Designing a minibinder against sulfurtransferase TusA

The binder covers a patch of the sulfurtransferase TusA where a loop bearing cysteine and proline meets helices with exposed hydrophobic side chains, bordered by lysines, an arginine and acidic residues. The structures and binding effects described here are computed predictions, not measurements.

Target sequence: MATVTPDKTLDTSGLNCPLPVLKTKKALEELQPGQILEVISTDPGSKADIPAFCQRTGHELVEMVEEGGKYIYYIRKKG

Starting binder sequence: SRERARRVLEELLRYNREGLEKARRGEDSSREEEALSRLFFPAIKAFGLDGRFDEILDRMLDVTERAEEPAAVTFFAAFDVLIDFAEEAQ

Backbone model:
Amino acid sequence: MATVTPDKTLDTSGLNCPLPVLKTKKALEELQPGQILEVISTDPGSKADIPAFCQRTGHELVEMVEEGGKYIYYIRKKG
Amino acid sequence: SRERARRVLEELLRYNREGLEKARRGEDSSREEEALSRLFFPAIKAFGLDGRFDEILDRMLDVTERAEEPAAVTFFAAFDVLIDFAEEAQ
Repeated sequence: MATVTPDKTLDTSGLNCPLPVLKTKKALEELQPGQILEVISTDPGSKADIPAFCQRTGHELVEMVEEGGKYIYYIRKKG
Repeated sequence: SRERARRVLEELLRYNREGLEKARRGEDSSREEEALSRLFFPAIKAFGLDGRFDEILDRMLDVTERAEEPAAVTFFAAFDVLIDFAEEAQ
């Protein structure tokens, strides 16, 4: 169960890498620094990809939840 | 090294070609999709593309948003972008 409240939700269910990462980048561009994006994925590979994206871009992976076959990431836009 | 980067490029080209052929025939291309997915970040590193990471993601996203082809075919078209950057870096 998540402990943060996101400002925006992006559902990438059914998509495989790199599509969740691409859509995450686009969604974060629409946010202001400090705001939180919730990203939902059904791709197990996202567990490596989303953290790698955050590390490379400087966005903060605040929280990750696994629930019901879904991987849910809470990403704070840097800056 | 140049030799490691060359081998990564060969793998990118092989999986992209094989997967696209399957996708166009309506066959399951999951194996090739998974292989390419695992090569994405290693390729960025192997070809020294960290400084162009945002540009590459933007170009790949543009391909997927403009596509009128099936999702599987579009997946391999997006990887053509990465391959183009890798070939330019050689």

The 90-residue binder meets this patch mainly through helices 2, 3 and 4. Each step alters the template, meaning the best design so far, and is judged against it. All changes are in the binder.

Step 1. Combining p.Glu33Arg and p.Leu57Phe yields a binder predicted to grip the target far less firmly than the template. Binder Leu57, in helix 3, nestles against target Val21, Leu22, Lys25 and Phe53, while Glu33 in helix 2 has no lasting contact. The variant cannot be placed reliably on the target. A rigid ring may crowd the leucine's site, though neither change is tested alone.

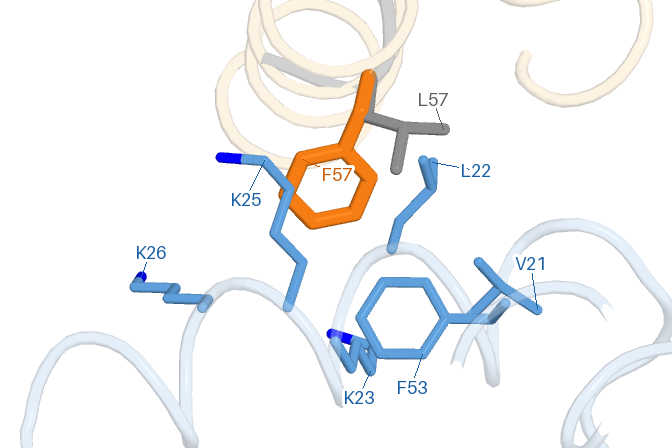
Change p.Leu57Phe overlaid on the template's pose near target Val21, Leu22, Lys25 and Phe53, with the old side chain gray, the new one orange and target residues blue. Here and below, any dashes link polar atoms that lie close in one sampled model; the text counts only contacts that most of the models share.

Step 2. The change p.Lys45Asp renders the binder stickier toward the target in the prediction. The lysine in helix 2 has no stable partner, whereas the aspartate forms a salt bridge with target Arg56. Reversing the charge near this arginine probably explains the gain, and Asp45 joins the template.

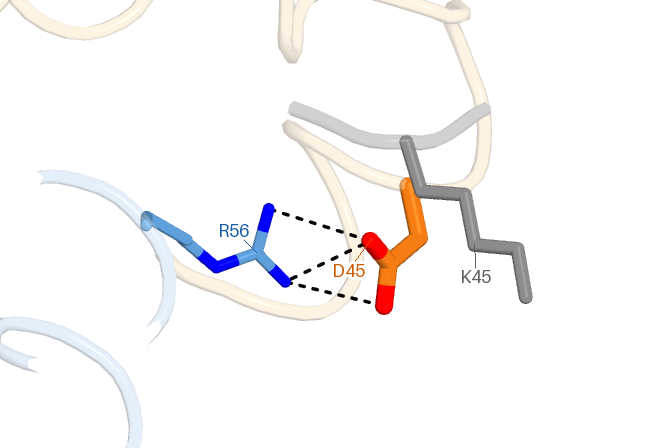
Change p.Lys45Asp beside target Arg56.

Step 3. With p.Ser37Trp and p.Phe41Tyr, both in helix 2, modelled binding drops. Binder Ser37 hydrogen-bonds to the backbone of target Cys17; tryptophan instead bonds to target Asp49 and spreads over Cys17, Pro18 and Val21. The tyrosine keeps the phenylalanine's contacts with target Ala52 and Arg56 but loses Asp49. Binder Phe40 and Leu57 also lose packing, suggesting that added bulk displaces its neighbours.

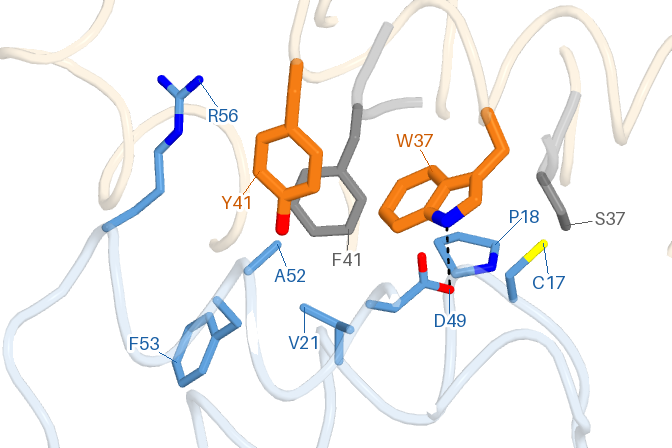
Changes p.Ser37Trp and p.Phe41Tyr among target Cys17, Pro18, Asp49, Ala52 and Arg56.

Step 4. Predicted binding after p.Ser37Phe is far worse than that of the template. No dependable bound arrangement emerges. The ring probably lacks room where serine lies against target Cys17, and it cannot replace the hydroxyl's hydrogen bond.

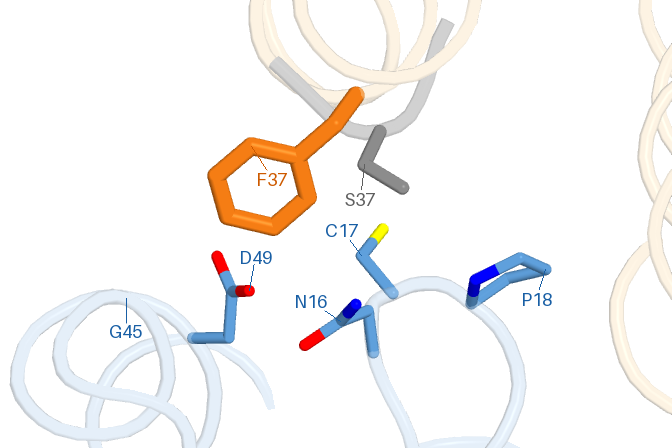
Change p.Ser37Phe near target Asn16, Cys17, Pro18 and Asp49.

Step 5. Introducing p.Asp45Trp yields a binder expected to hold the target less firmly than the template. The salt bridge to target Arg56 disappears, and tryptophan finds no lasting contact in return. This position appears to reward negative charge more than size.

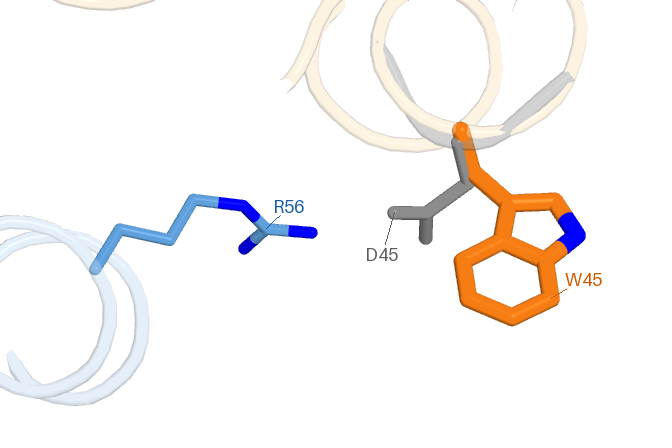
Change p.Asp45Trp beside target Arg56.

Step 6. Together, p.Phe41Lys and p.Ile44Asp render the binder far less sticky in the model. In helix 2, Phe41 lies against target Asp49, Ala52 and Arg56, and binder Ile44 only grazes that arginine. The variant's placement is uncertain. Trading an aromatic face for a positive charge beside an arginine could be costly, but the aspartate may share the blame.

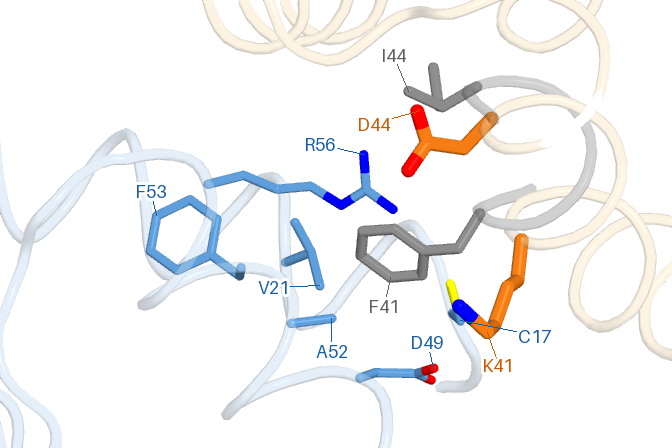
Changes p.Phe41Lys and p.Ile44Asp overlaid on the template's pose near target Asp49, Ala52, Phe53 and Arg56.

Step 7. With p.Asp54Thr, computed binding holds about steady. Both side chains rest against target Lys25 from helix 3, so this contact seems not to need a negative charge. The template keeps Asp54.

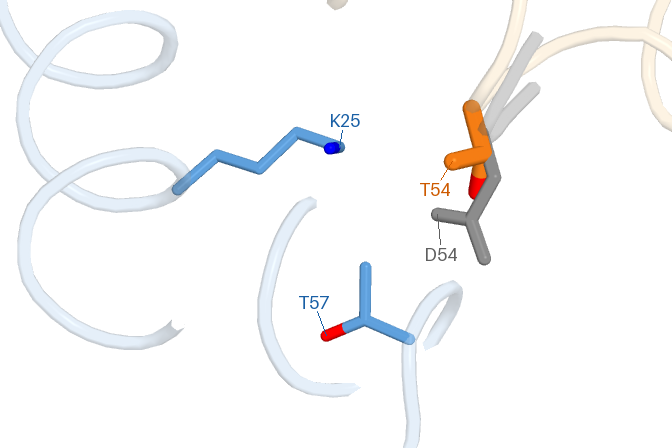
Change p.Asp54Thr near target Lys25 and Thr57.

Step 8. Predicted binding after p.Phe41Ser is worse than that of the template. Serine hydrogen-bonds to target Arg56 but gives up the ring's packing across Asp49, Ala52 and Arg56. Binder Ile44 closes on that arginine, and binder Met60 gains contact with target Pro18 as binder Phe40 loses it. These adjustments apparently fail to repay the lost surface.

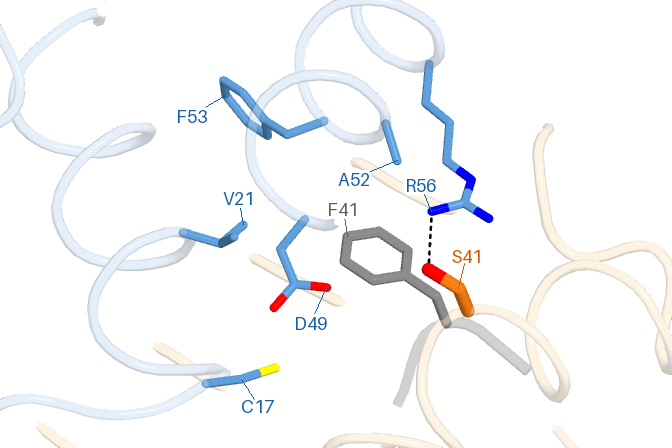
Change p.Phe41Ser near target Asp49, Ala52, Phe53 and Arg56.

Step 9. The change p.Ser37Asp yields a binder predicted to grip far less firmly than the template. Aspartate still touches target Cys17, but loses the backbone hydrogen bond and brings a negative charge close to target Asp49. Binder Phe40 parts from target Cys17 and Pro18, and binder Leu57 from target Val21, consistent with repulsion disturbing the fit.

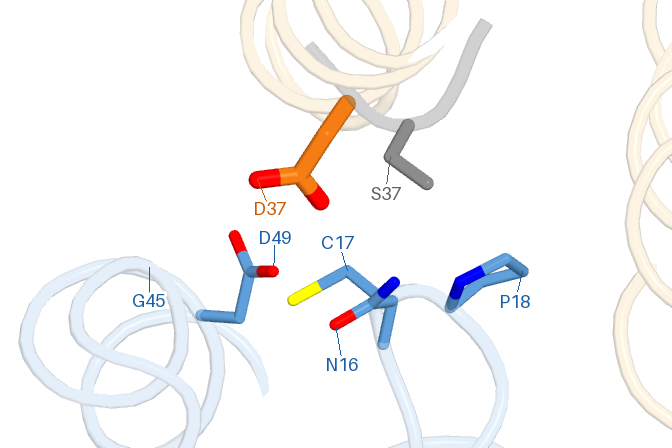
Change p.Ser37Asp near target Asn16, Cys17, Pro18 and Asp49.

Step 10. Pairing p.Ile44Asp with p.Asp50Gln renders the binder less sticky, as modelled. The new Asp44 forms a salt bridge with target Arg56, while the bridge from Asp50 in the binder's loop is lost and glutamine merely brushes the arginine. The relocated acid seems an inadequate substitute, although the separate effects are unknown.

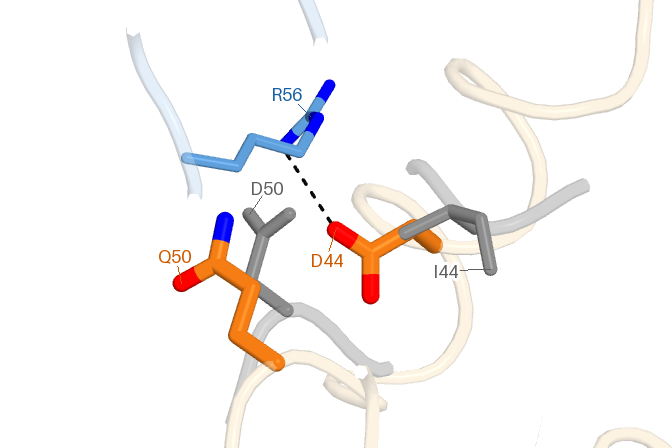
Changes p.Ile44Asp and p.Asp50Gln around target Arg56.

Step 11. With p.Ser37Leu, predicted binding drops sharply. The model gives no trustworthy complex to inspect. Leucine cannot reproduce serine's hydrogen bond to target Cys17, and its branched side chain may fit poorly against that loop.

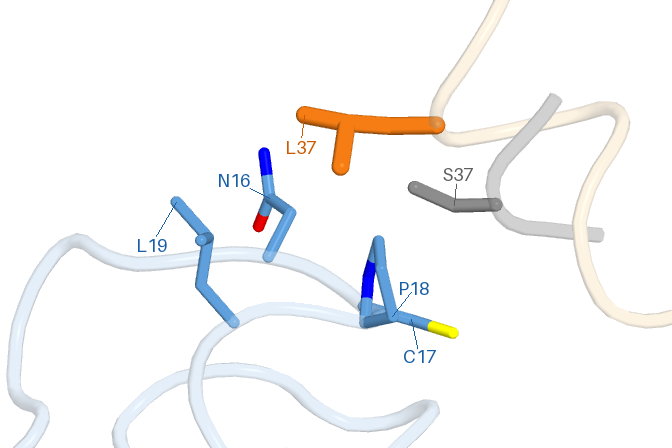
Change p.Ser37Leu near target Asn16, Cys17, Pro18 and Leu19.

Step 12. Computed binding after p.Phe41Glu and p.Phe75Glu is roughly on par with that of the template. Binder Glu41 keeps contact with target Ala52 and Arg56 and adds a salt bridge to the latter. In helix 4, Glu75 only skims the target loop where phenylalanine covered Pro18. Binder Ser37 loses its hydrogen bond and Phe40 its packing, while binder Glu33 bonds to target Asn16 and binder Ile44 and Met60 gain contacts. Gains and losses may cancel, and neither change is kept.

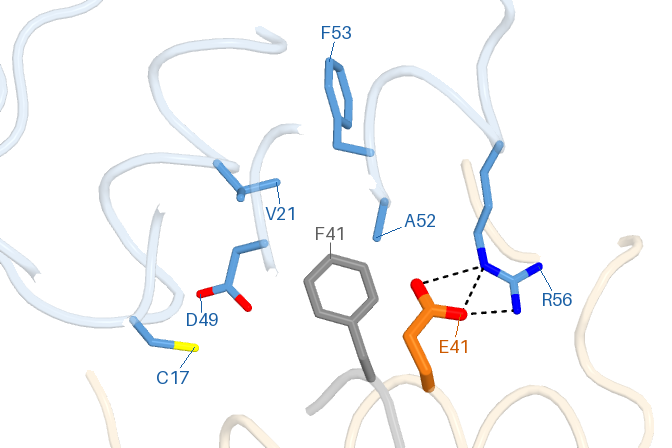
Change p.Phe41Glu near target Asp49, Ala52, Phe53 and Arg56.

Step 13. Introducing p.Phe75Tyr yields a binder predicted to grip far more firmly than the template. Tyrosine stays against target Pro18, reaches Leu19 and hydrogen-bonds to the Cys17 backbone. Binder Phe41 and Met60 also gain contact with target Cys17 and Pro18, respectively, though binder Ser37 loses its hydrogen bond and binder Leu57 leaves target Val21. The added hydroxyl probably anchors the loop without sacrificing aromatic packing. Tyr75 joins the template.

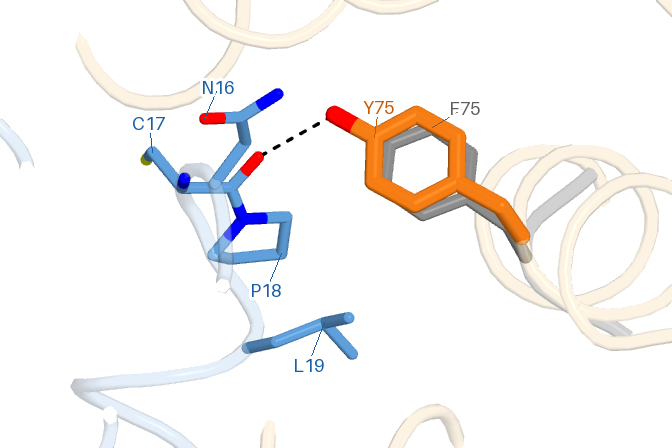
Change p.Phe75Tyr near target Asn16, Cys17, Pro18 and Leu19.

Step 14. Together, p.Glu33Ile and p.Phe79Ile render the binder stickier in the prediction. Binder Ile33 settles against target Asn16, where glutamate had no steady hold, and binder Ser37 now touches it too. In helix 4, Ile79 retains little of the phenylalanine's contact with target Pro18. The new packing may outweigh that loss, but neither change can be credited alone. Both are carried forward.

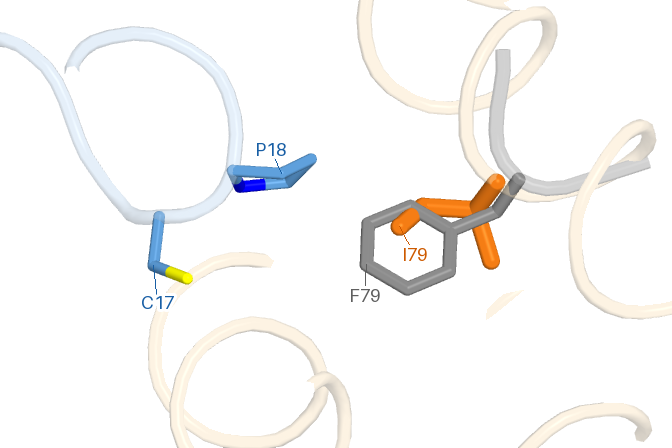
Change p.Phe79Ile near target Cys17 and Pro18.

Step 15. With p.Phe53Tyr and p.Tyr75Met, modelled binding falls steeply. Binder Tyr53, in helix 3, preserves the contacts with target Phe53, Arg56 and Thr57. Methionine touches target Asn16 but abandons the Cys17 hydrogen bond and the packing along Cys17, Pro18 and Leu19, and neighbouring contacts reshuffle. This points toward binder position 75, without excluding a cost at 53.

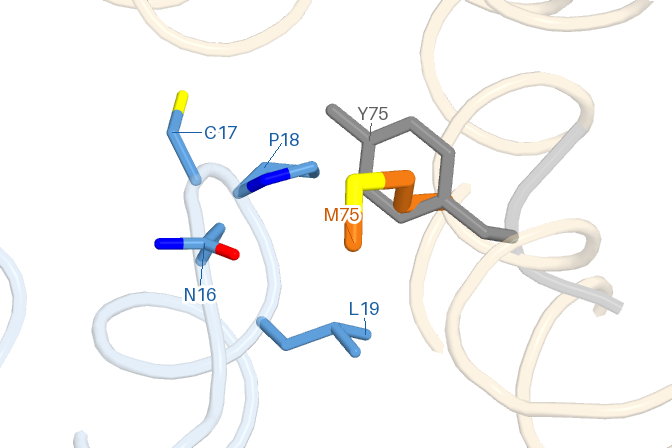
Change p.Tyr75Met near target Asn16, Cys17, Pro18 and Leu19.

Step 16. Expected binding after p.Asp45Gln and p.Phe53Leu is far worse than that of the template. Neutral glutamine loses the salt bridge to target Arg56. The smaller leucine still meets that arginine but no longer reaches target Phe53 or Thr57. Both losses plausibly contribute.

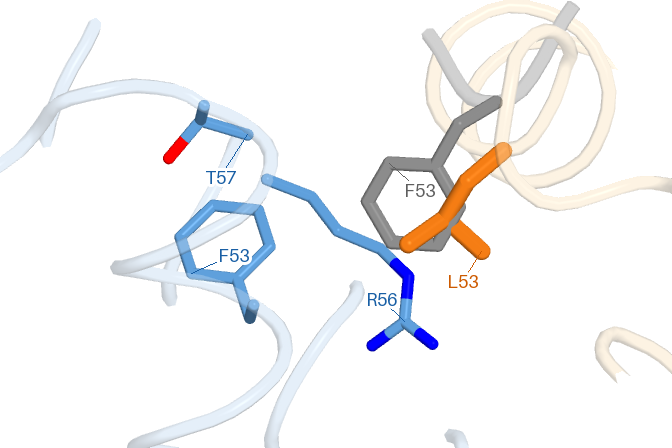
Binder change p.Phe53Leu near target Phe53, Arg56 and Thr57.

Step 17. The change p.Ser37Asn yields a binder predicted to hold far less firmly than the template. Serine sits against target Asn16 and Cys17, whereas the variant finds no convincing position on the target. Since serine no longer makes its backbone hydrogen bond in this template, limited room is the likelier explanation.

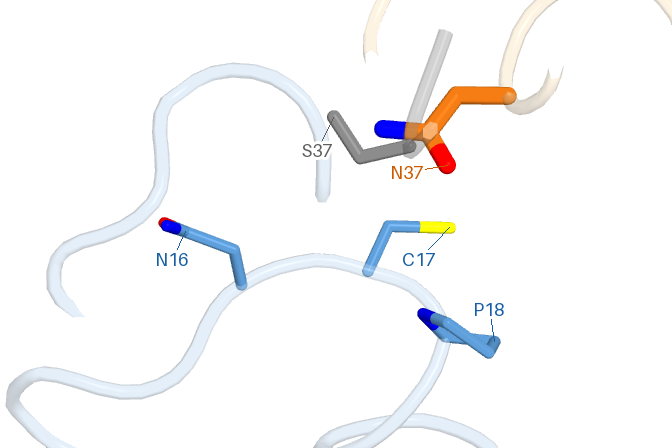
Change p.Ser37Asn near target Asn16, Cys17 and Pro18.

The best design is the template from step 14, carrying p.Glu33Ile, p.Lys45Asp, p.Phe75Tyr and p.Phe79Ile. It is predicted to bind far better than the start, and its interface is modelled with confidence.

Final binder sequence: SRERARRVLEELLRYNREGLEKARRGEDSSREIEALSRLFFPAIDAFGLDGRFDEILDRMLDVTERAEEPAAVTYFAAIDVLIDFAEEAQ

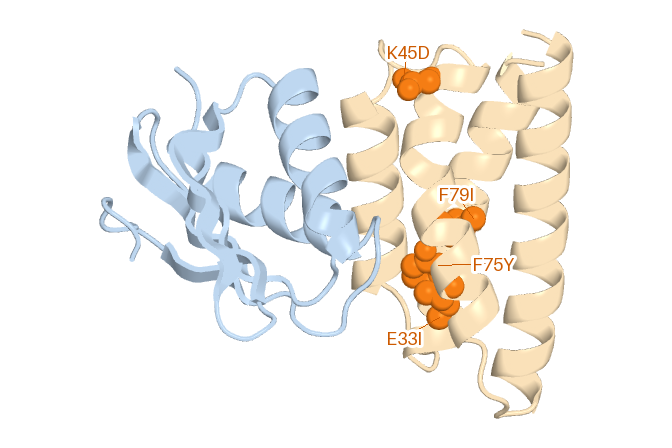
The whole final complex, with the target pale blue, the binder pale orange and side chains that differ from the start as orange spheres.

At the target's Cys17 loop, the predictions favor tyrosine at binder position 75, combining ring packing with a backbone hydrogen bond, and a small serine at 37. Every larger replacement for that serine fares worse; tryptophan, tested in a pair, suffers least, perhaps because it makes new contacts. Isoleucines at binder positions 33 and 79 are favored together.

Around target Arg56, the predictions favor acids at binder positions 45 and 50 and phenylalanines at 41 and 53, although the evidence for 50 and 53 comes from paired changes, and glutamate at 41 is tolerated in one pair. Binder Leu57, Met60 and Leu61 cover target Leu22, while binder Asp58 and Glu65 pair with target Lys25 and Lys26; none of these is tested alone. The choices to avoid are bulk or negative charge at binder position 37, serine at 41, loss of the acid at 45, and combinations that strip away the contacts of binder Phe53 or Tyr75.